# Mutating a minibinder against ribonucleotide-diphosphate reductase subunit alpha

The target was ribonucleotide-diphosphate reductase subunit alpha, or possibly one domain of it. The site was a mostly helical surface where aromatic side chains lay among charged ones.

Target sequence: MKTFNYYEYNSKRFDRSAKAEQVRNFIFAFKDGKKWATDYAADMVAKSFSQTYGDKAGNFVLVCAPAANSKKYTKRFSHFASKVSQEAKVQNGNDHLFIYGERTAKHNSANHVSESFGYRVALDREYFKGKKVIIFDDVITSGATAQEFASQLAECGAEVMGAMFLARTKRMYN

Starting 76-residue minibinder: MKKEDIKDMNIEEYIELVKEFVKERGDDPSLSESLRQQLVETQEGIERYDNGELDDDDKKYLKFQMFMFFGDLAEQ

Modelled complex:
């Protein structure tokens, strides 16, 4: 799957530059739903859609990758997606994605296993069928989560054009 | 000026740097089209700041915008 990111999101151990620090602060503020960071991200993404698709942006669907639960998804992405849709005229796919239950790993942080308490992501299959979709998430590491979501969209009959991220993380080792 | 030299500046110090840049290099033909667009948008934000039109979140937006402009400029 084709991916794009605006910034690199590096740990302080790797990169202590002023730019890296500001990018980390921006990403943390976006994750926390801070208005300034959400607005900045939305304006930046909307500009990218307008520059790429112009008056054809309305033929595309932006959908954010699922969060751990519905409440977190809304807090992080609702204002973002609404603003991008309004500014670039891209369709807001978040209104057609439904999260049930919760995905958590807080009791299993030491063993790399996450637990799902009835966690399920449902897509409006009739909406996504035949749609050209662009996935958004705040940060990419391996891309495994984005690829899994892309596969779910494709099973609904969507054409996944690619995924966009605010930042990519570098692994310390791999 | 290096990015690390500007990382702890307040919003007014950033605004002064942008105003000085516009005075000295506002018409510089070597600026990329992307940087010129960033500068125009930044100047619009500064005008709103000077007119008292920005709330606290808008000021954080403007400060980040100015920082990223100088960061991108240094990489040109």
């Amino acid at each position: 799957m084709k991916t794009f990111n605006y910034y690199e999101y590096n740990s302080k151990r790797f990169d202590r530059s002023a730019k890296a620090e500001q990018v980390r602060n921006f990403i943390f503020a976006f994750k926390d739903g801070k208005k300034w960071a959400t607005d900045y991200a939305a304006d930046m993404v909307a500009k990218s859609f307008s520059q790429t698709y112009g008056d054809k942006a309305g033929n595309f669907v932006l959908v954010c990758a699922p969060a751990a639960n519905s409440k977190k998804y809304t807090k992080r992405f609702s204002h973002f997606a609404s603003k991008v849709s309004q500014e670039a005229k891209v369709q807001n796919g978040n209104d057609h994605l439904f999260i049930y239950g919760e995905r958590t790993a807080k009791h299993n942080s030491a063993n790399h296993v996450s637990e799902s308490f009835g966690y399920r992501v449902a897509l409006d299959r009739e909406y996504f069928k035949g749609k050209k979709v662009i996935i958004f998430d705040d940060v990419i590491t391996s891309g495994a989560t984005a690829q899994e979501f892309a596969s779910q969209l494709a099973e609904c009959g969507a054409e996944v054009m690619g995924a966009m991220f605010l930042a990519r993380t570098k692994r310390m080792y791999n | 000026m290096k990015k690390e030299d500007i990382k702890d500046m307040n919003i007014e110090e950033y605004i002064e740097l942008v105003k000085e840049f516009v005075k000295e290099r506002g018409d510089d033909p070597s600026l990329s089209e992307s940087l010129r667009q960033q500068l125009v948008e930044t100047q619009e934000g500064i005008e709103r700041y000077d007119n008292g039109e920005l709330d606290d979140d808008d000021k954080k937006y403007l400060k980040f915008q100015m920082f990223m402009f100088f960061g991108d400029l240094a990489e040109q």

Every structure and binding effect described here was predicted by computation, not measured. Target residues are labelled as such, and all others belong to the binder.

Binder helix 4 supplied most of the starting interface. Y61 and F64 lay against a patch that included target W36 and Y40, while F67, M68 and E75 met target K19. Each mutant was built on and compared with the current lead, initially the starting design.

## Q37K and D72M

Q37K with D72M was predicted to be strongly deleterious. Q37 in helix 3 had grazed target K47, and D72 in helix 4 had grazed target K19, but the mutant could not be placed reliably. Adding positive charge near one lysine and removing negative charge near another may both have hurt.

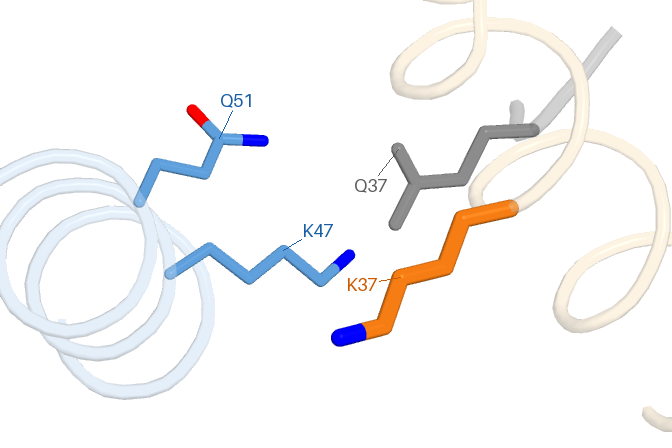
Q37K near target K47 and Q51, with the old side chain gray, the new one orange and target residues blue. Dashes in these pictures mark polar contacts in a single prediction; some don't hold up in repeat predictions, and the text doesn't count them.

## K3W and K60W

The K3W and K60W mutant was a far poorer predicted binder. K3 in helix 1 had brushed target A18, and K60 in helix 4 had rested on target W36. No dependable binding arrangement emerged, perhaps because one or both bulky rings did not fit.

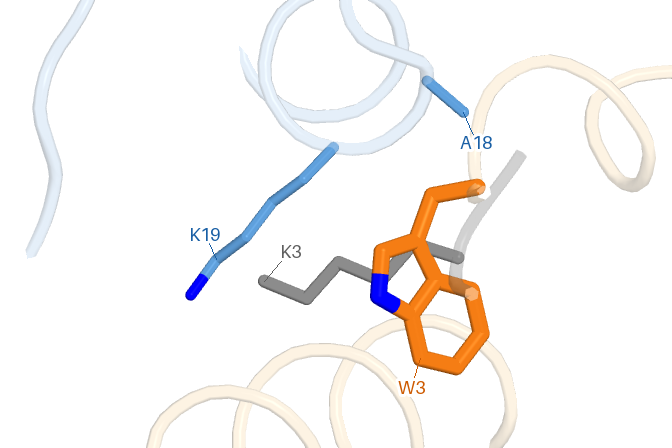
K3W beside target A18 and K19.

## Y61R and F64T

Together, Y61R and F64T were predicted to be severely damaging. Y61 had contacted target D39, Y40 and D43, hydrogen-bonding to the last, while F64 had nestled among target Q22, F26, W36 and Y40. The mutant had no convincing pose, suggesting that arginine and threonine could not replace this aromatic packing.

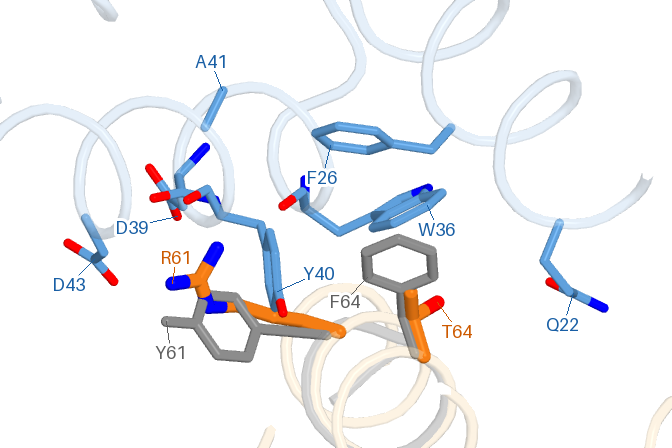
Y61R and F64T laid onto the earlier pose, with target Q22, F26, W36, D39, Y40 and D43.

## K3W and F64D

Pairing K3W with F64D was predicted to be highly deleterious. The mutations replaced a light contact with target A18 and the ring at the middle of the interface, and the pose became uncertain. Burying aspartate among aromatic rings would probably be costly, although K3W may have contributed.

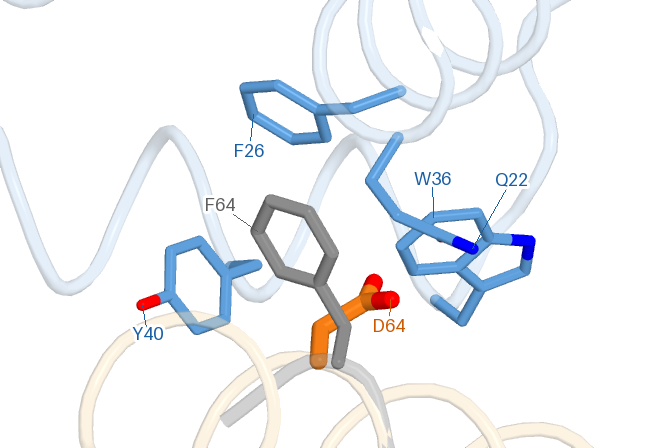
F64D laid onto the earlier pose, among target Q22, F26, W36 and Y40.

## Q37E and Q65W

Q37E and Q65W made a poorer predicted binder. Two glancing contacts grew closer: E37 formed a salt bridge with target K47, and W65 in helix 4 packed against target Y40. These apparent gains did not explain the result.

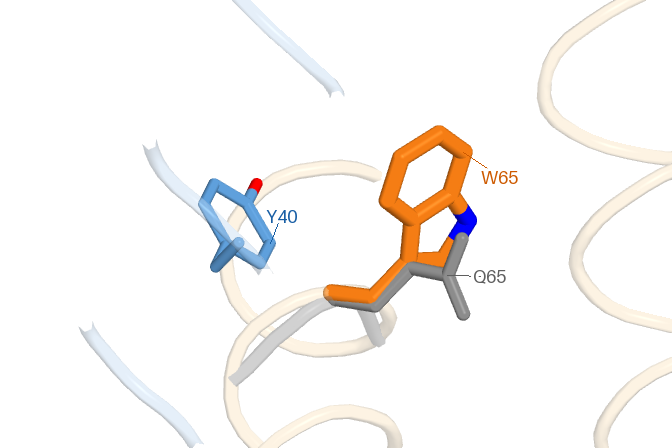
Q65W beside target Y40.

## K7G and F64A

K7G with F64A was predicted to be very damaging. K7 in helix 1 had leaned on target A18, and F64 had filled the aromatic patch. With both side chains cut back, no reliable pose remained. Lost packing was a likely cause, and glycine may also have loosened its helix.

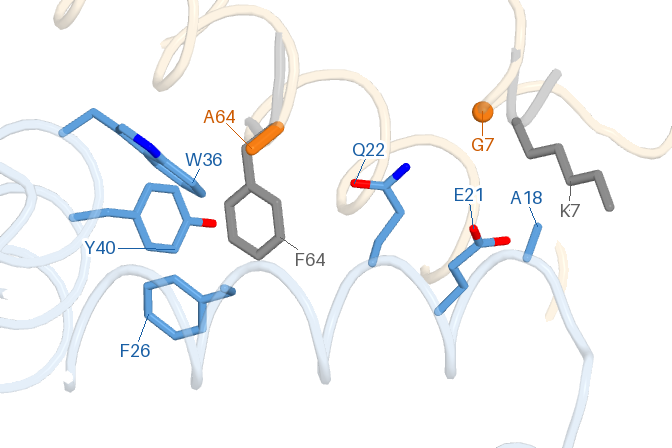
F64A and K7G laid onto the earlier pose, with target A18, E21, Q22, F26, W36 and Y40.

## S34E and G71A

S34E and G71A were predicted to be beneficial, and this mutant became the current lead. Position 34 in helix 3 made no lasting target contact before or after. In helix 4, A71 reached target F14, where glycine had made no steady contact. The added methyl group may have helped, as may the greater helix preference of both new residues.

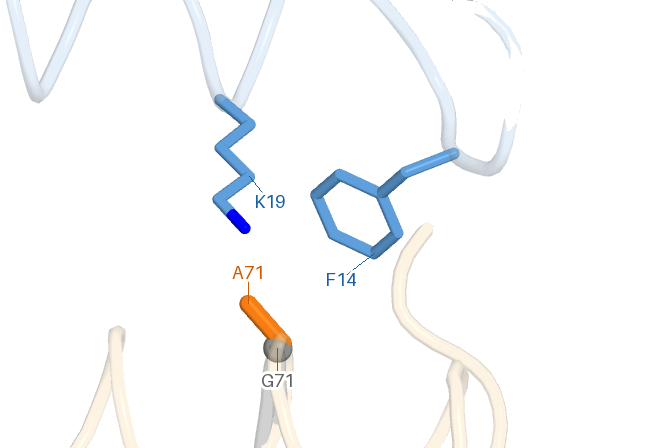
G71A near target F14 and K19.

## Y49F and D50E

The combination of Y49F and D50E was predicted to be neutral and was not kept. Neither helix 3 position engaged the target in either form, which probably left room for conservative changes. Elsewhere, E75 gained packing against target K19 without evident benefit.

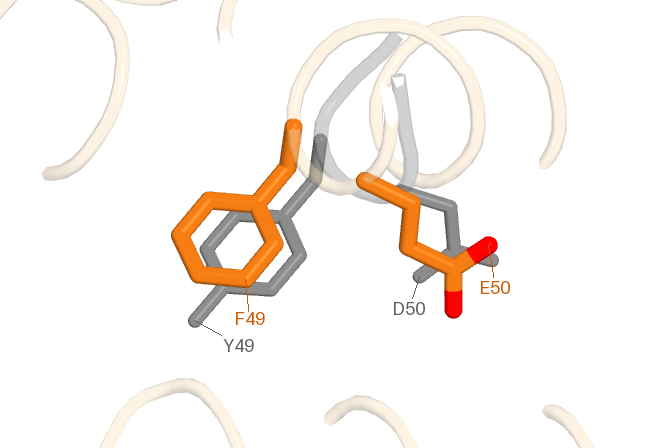
Y49F and D50E, with no target residue close enough to draw.

## K60S and E75Y

K60S with E75Y gave a much poorer predicted binder. S60 still touched target W36. E75 had contacted target F14 and formed a salt bridge with target K19, whereas Y75 only lay against that lysine. Losing the charge pair plausibly mattered, though shortening residue 60 could have as well.

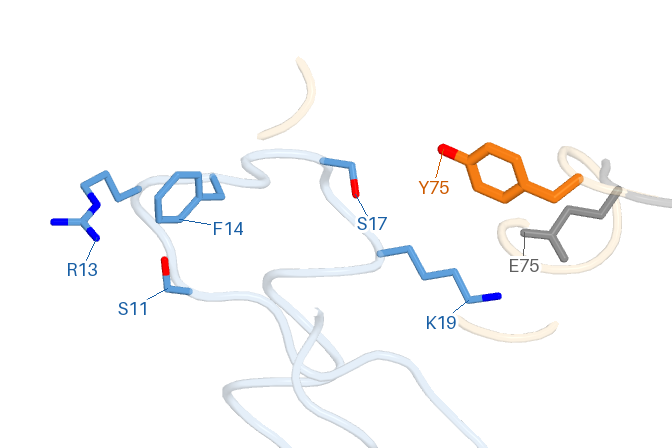
E75Y with target S11, R13, F14, S17 and K19.

## D57M and K60V

D57M and K60V were predicted to be deleterious. In helix 4, D57 had contacted target K35 and W36, and K60 had shared that tryptophan. The mutant adopted a different pose, with M57 on target M44 and V60 on target Y6. The original charged pair may have helped to orient the binder.

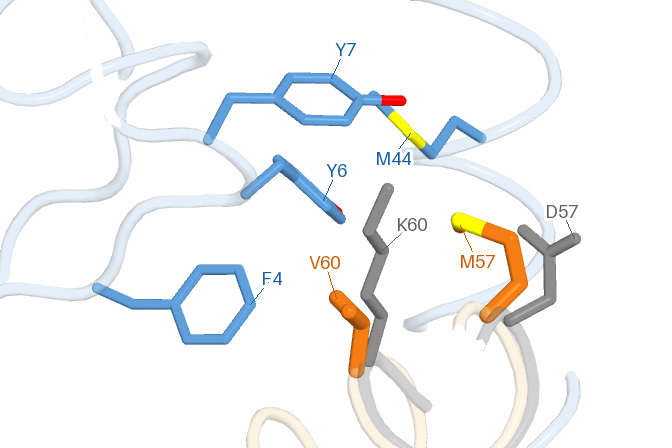
D57M and K60V with the old binder laid onto the new pose, near target F4, Y6, Y7 and M44.

## E41D and D57E

E41D with D57E was predicted to be tolerated, leaving the current lead unchanged. D41 in helix 3 preserved the salt bridge to target K47. E57 still packed against target K35 and W36 and added hydrogen bonding to their backbone, while D58 paired with target K35. Both mutated positions seemed to accept either acid.

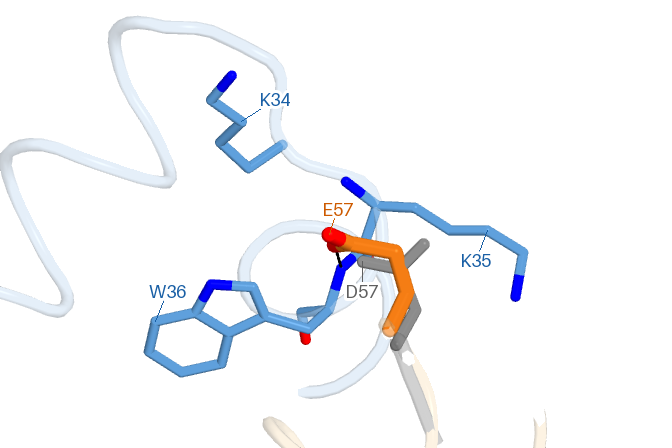
D57E beside target K34, K35 and W36.

## K3L and Q65K

K3L and Q65K were predicted to be advantageous and joined S34E and G71A in the current lead. K3 had by then been resting on target F14 and D15, whereas L3 only skimmed target A18 and K19. K65 kept glutamine's packing against target Y40 but sat near the like charge of target K47, and D72 lost a salt bridge to target K19. The contacts did not account for the gain, and neither mutation was tested alone.

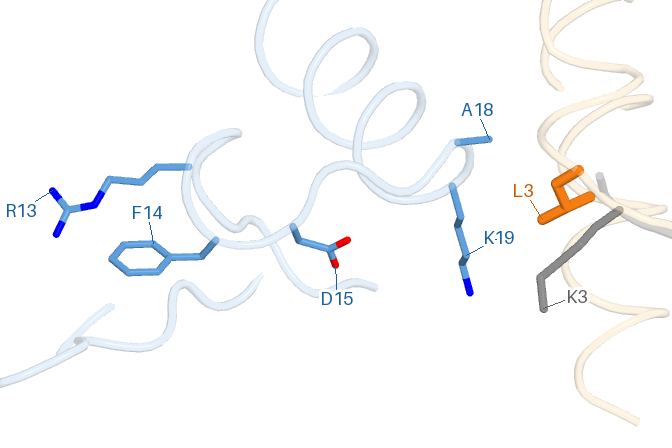
K3L with target R13, F14, D15, A18 and K19.

## E4W and F67L

The mutant carrying E4W and F67L was a far poorer predicted binder. E4 in helix 1 had packed against target A18 and hydrogen-bonded to its backbone, but W4 made no stable contact. F67 had spanned target A18, K19 and Q22, of which L67 reached only the glutamine. New contacts from M68 and D72 to target K19 apparently could not compensate.

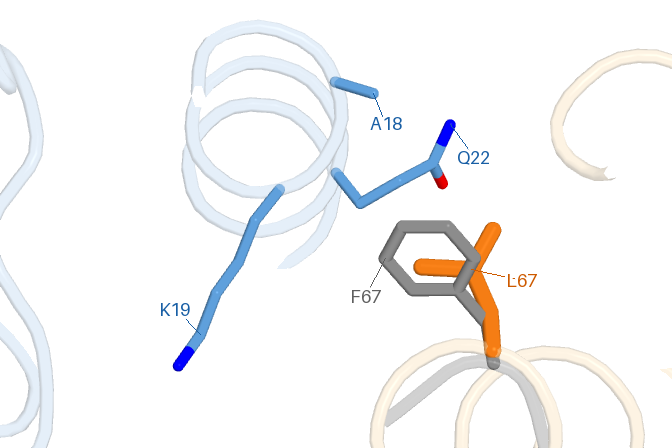
F67L beside target A18, K19 and Q22.

## E4M and D57Y

E4M with D57Y was predicted to be strongly damaging. M4 stayed against target A18 and Y57 against target K35, but residue 57 no longer packed on target W36. The hydrogen bonds from the two acids to the backbone of target A18 and W36 were gone, suggesting that packing alone was a weak substitute.

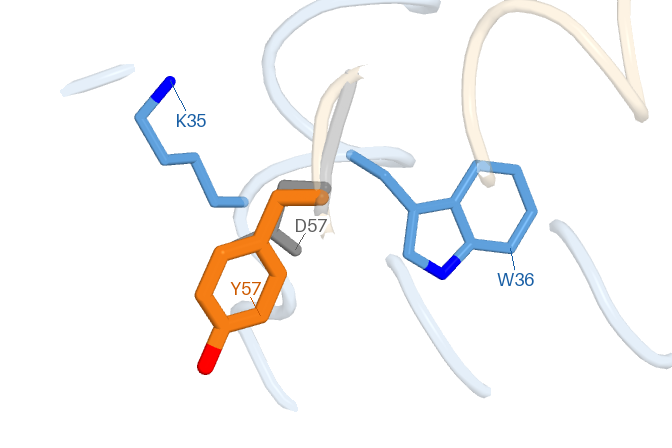
D57Y beside target K35 and W36.

## D57T and E75I

Combining D57T and E75I was predicted to be deleterious. Residue 57 lost its hold on target K35 and W36. In a different pose, residue 75 traded its salt bridge to target K19 for packing against target K132, E159 and M161. The two acids may have held opposite ends of helix 4 in place.

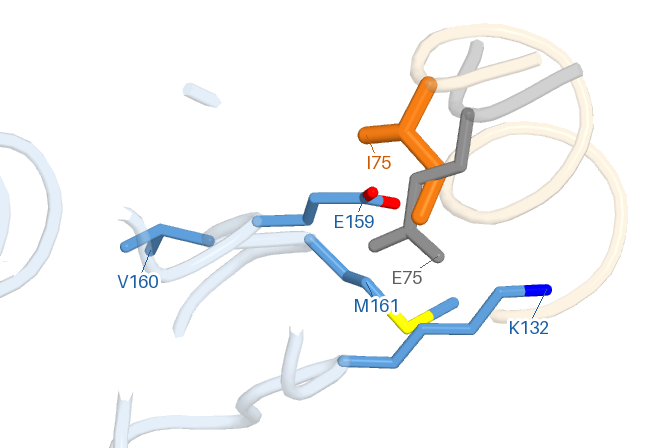
E75I with the old binder laid onto the new pose, near target K132, E159, V160 and M161.

## K65S and D72N

A much poorer predicted binder resulted from K65S and D72N. K65 had lain against target Y40 and D72 had just reached target K19, but neither replacement held a contact. The pose shifted, and Y61 lost its packing against target D43. Serine may have been too short, or the charge at 72 may have mattered despite its light contact.

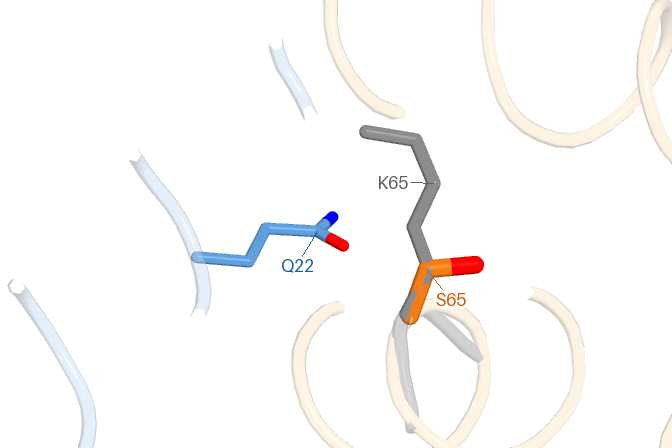
K65S with the old binder laid onto the new pose, near target Q22.

## Y61V and F64M

Y61V with F64M was predicted to be damaging. M64 retained phenylalanine's partners, while V61 touched target W36 and Y40 but lost target D39 and D43, including the hydrogen bond. K65 and D72 gained salt bridges to target D43 and K19 respectively, and E41 came near the like charge of target D43. The setback was milder than in the other F64 mutants, possibly because methionine still filled the patch.

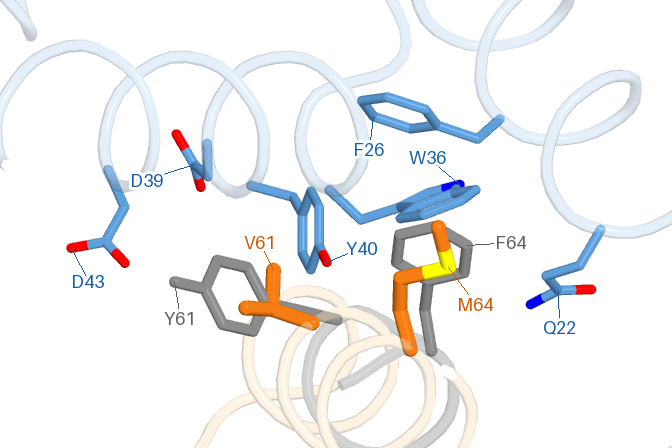
F64M and Y61V among target Q22, F26, W36, D39, Y40 and D43.

## E33P and D58E

E33P and D58E were predicted to be neutral and were not carried forward. Neither position 33 in helix 3 nor position 58 in helix 4 had a persistent target contact before or after, which may explain why even a proline was accommodated.

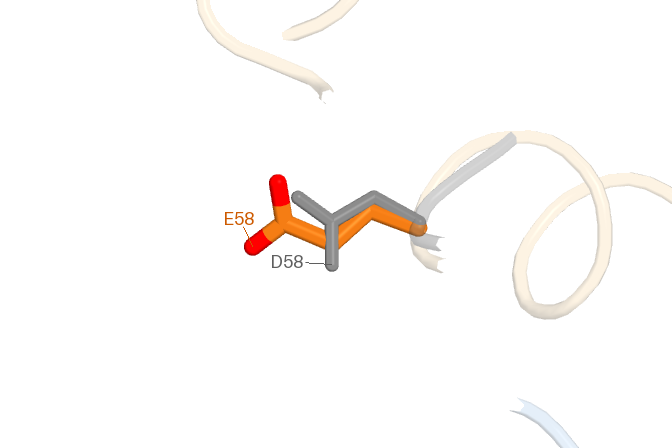
D58E, with no target residue near enough to draw.

## The final design and what the predictions favored

The best design carried K3L, S34E, Q65K and G71A. It was a far better predicted binder than the start, with a confidently modelled interface in which A71 lay against target K19.

Final sequence: MKLEDIKDMNIEEYIELVKEFVKERGDDPSLSEELRQQLVETQEGIERYDNGELDDDDKKYLKFKMFMFFADLAEQ

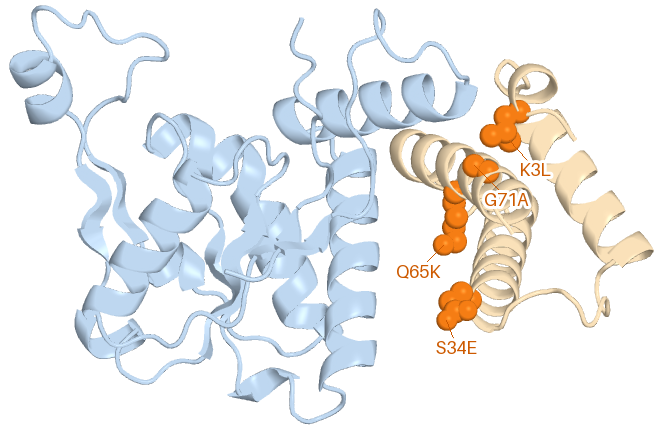
The final complex, with the target pale blue, the binder pale orange and side chains that differ from the start as orange spheres.

The predictions favored an aromatic core on helix 4: F64 among target Q22, F26, W36 and Y40, Y61 hydrogen-bonded to target D43, and F67 across target A18, K19 and Q22. Around it they favored acids, with E4 and D57 bonding to the target backbone and E41 and E75 pairing with target K47 and K19. Either acid served at 41 and 57. Lysines at 60 and 65 lay against target W36 and Y40, and alanine at 71 added a small nonpolar contact.

The predictions disfavored mutants that put small or polar residues at 64, removed the acids at 4, 57, 72 or 75, or added large aromatic rings at the rim. Because mutations came in pairs, these single-position preferences remained inferences, and extra contacts alone did not reliably signal a better predicted binder.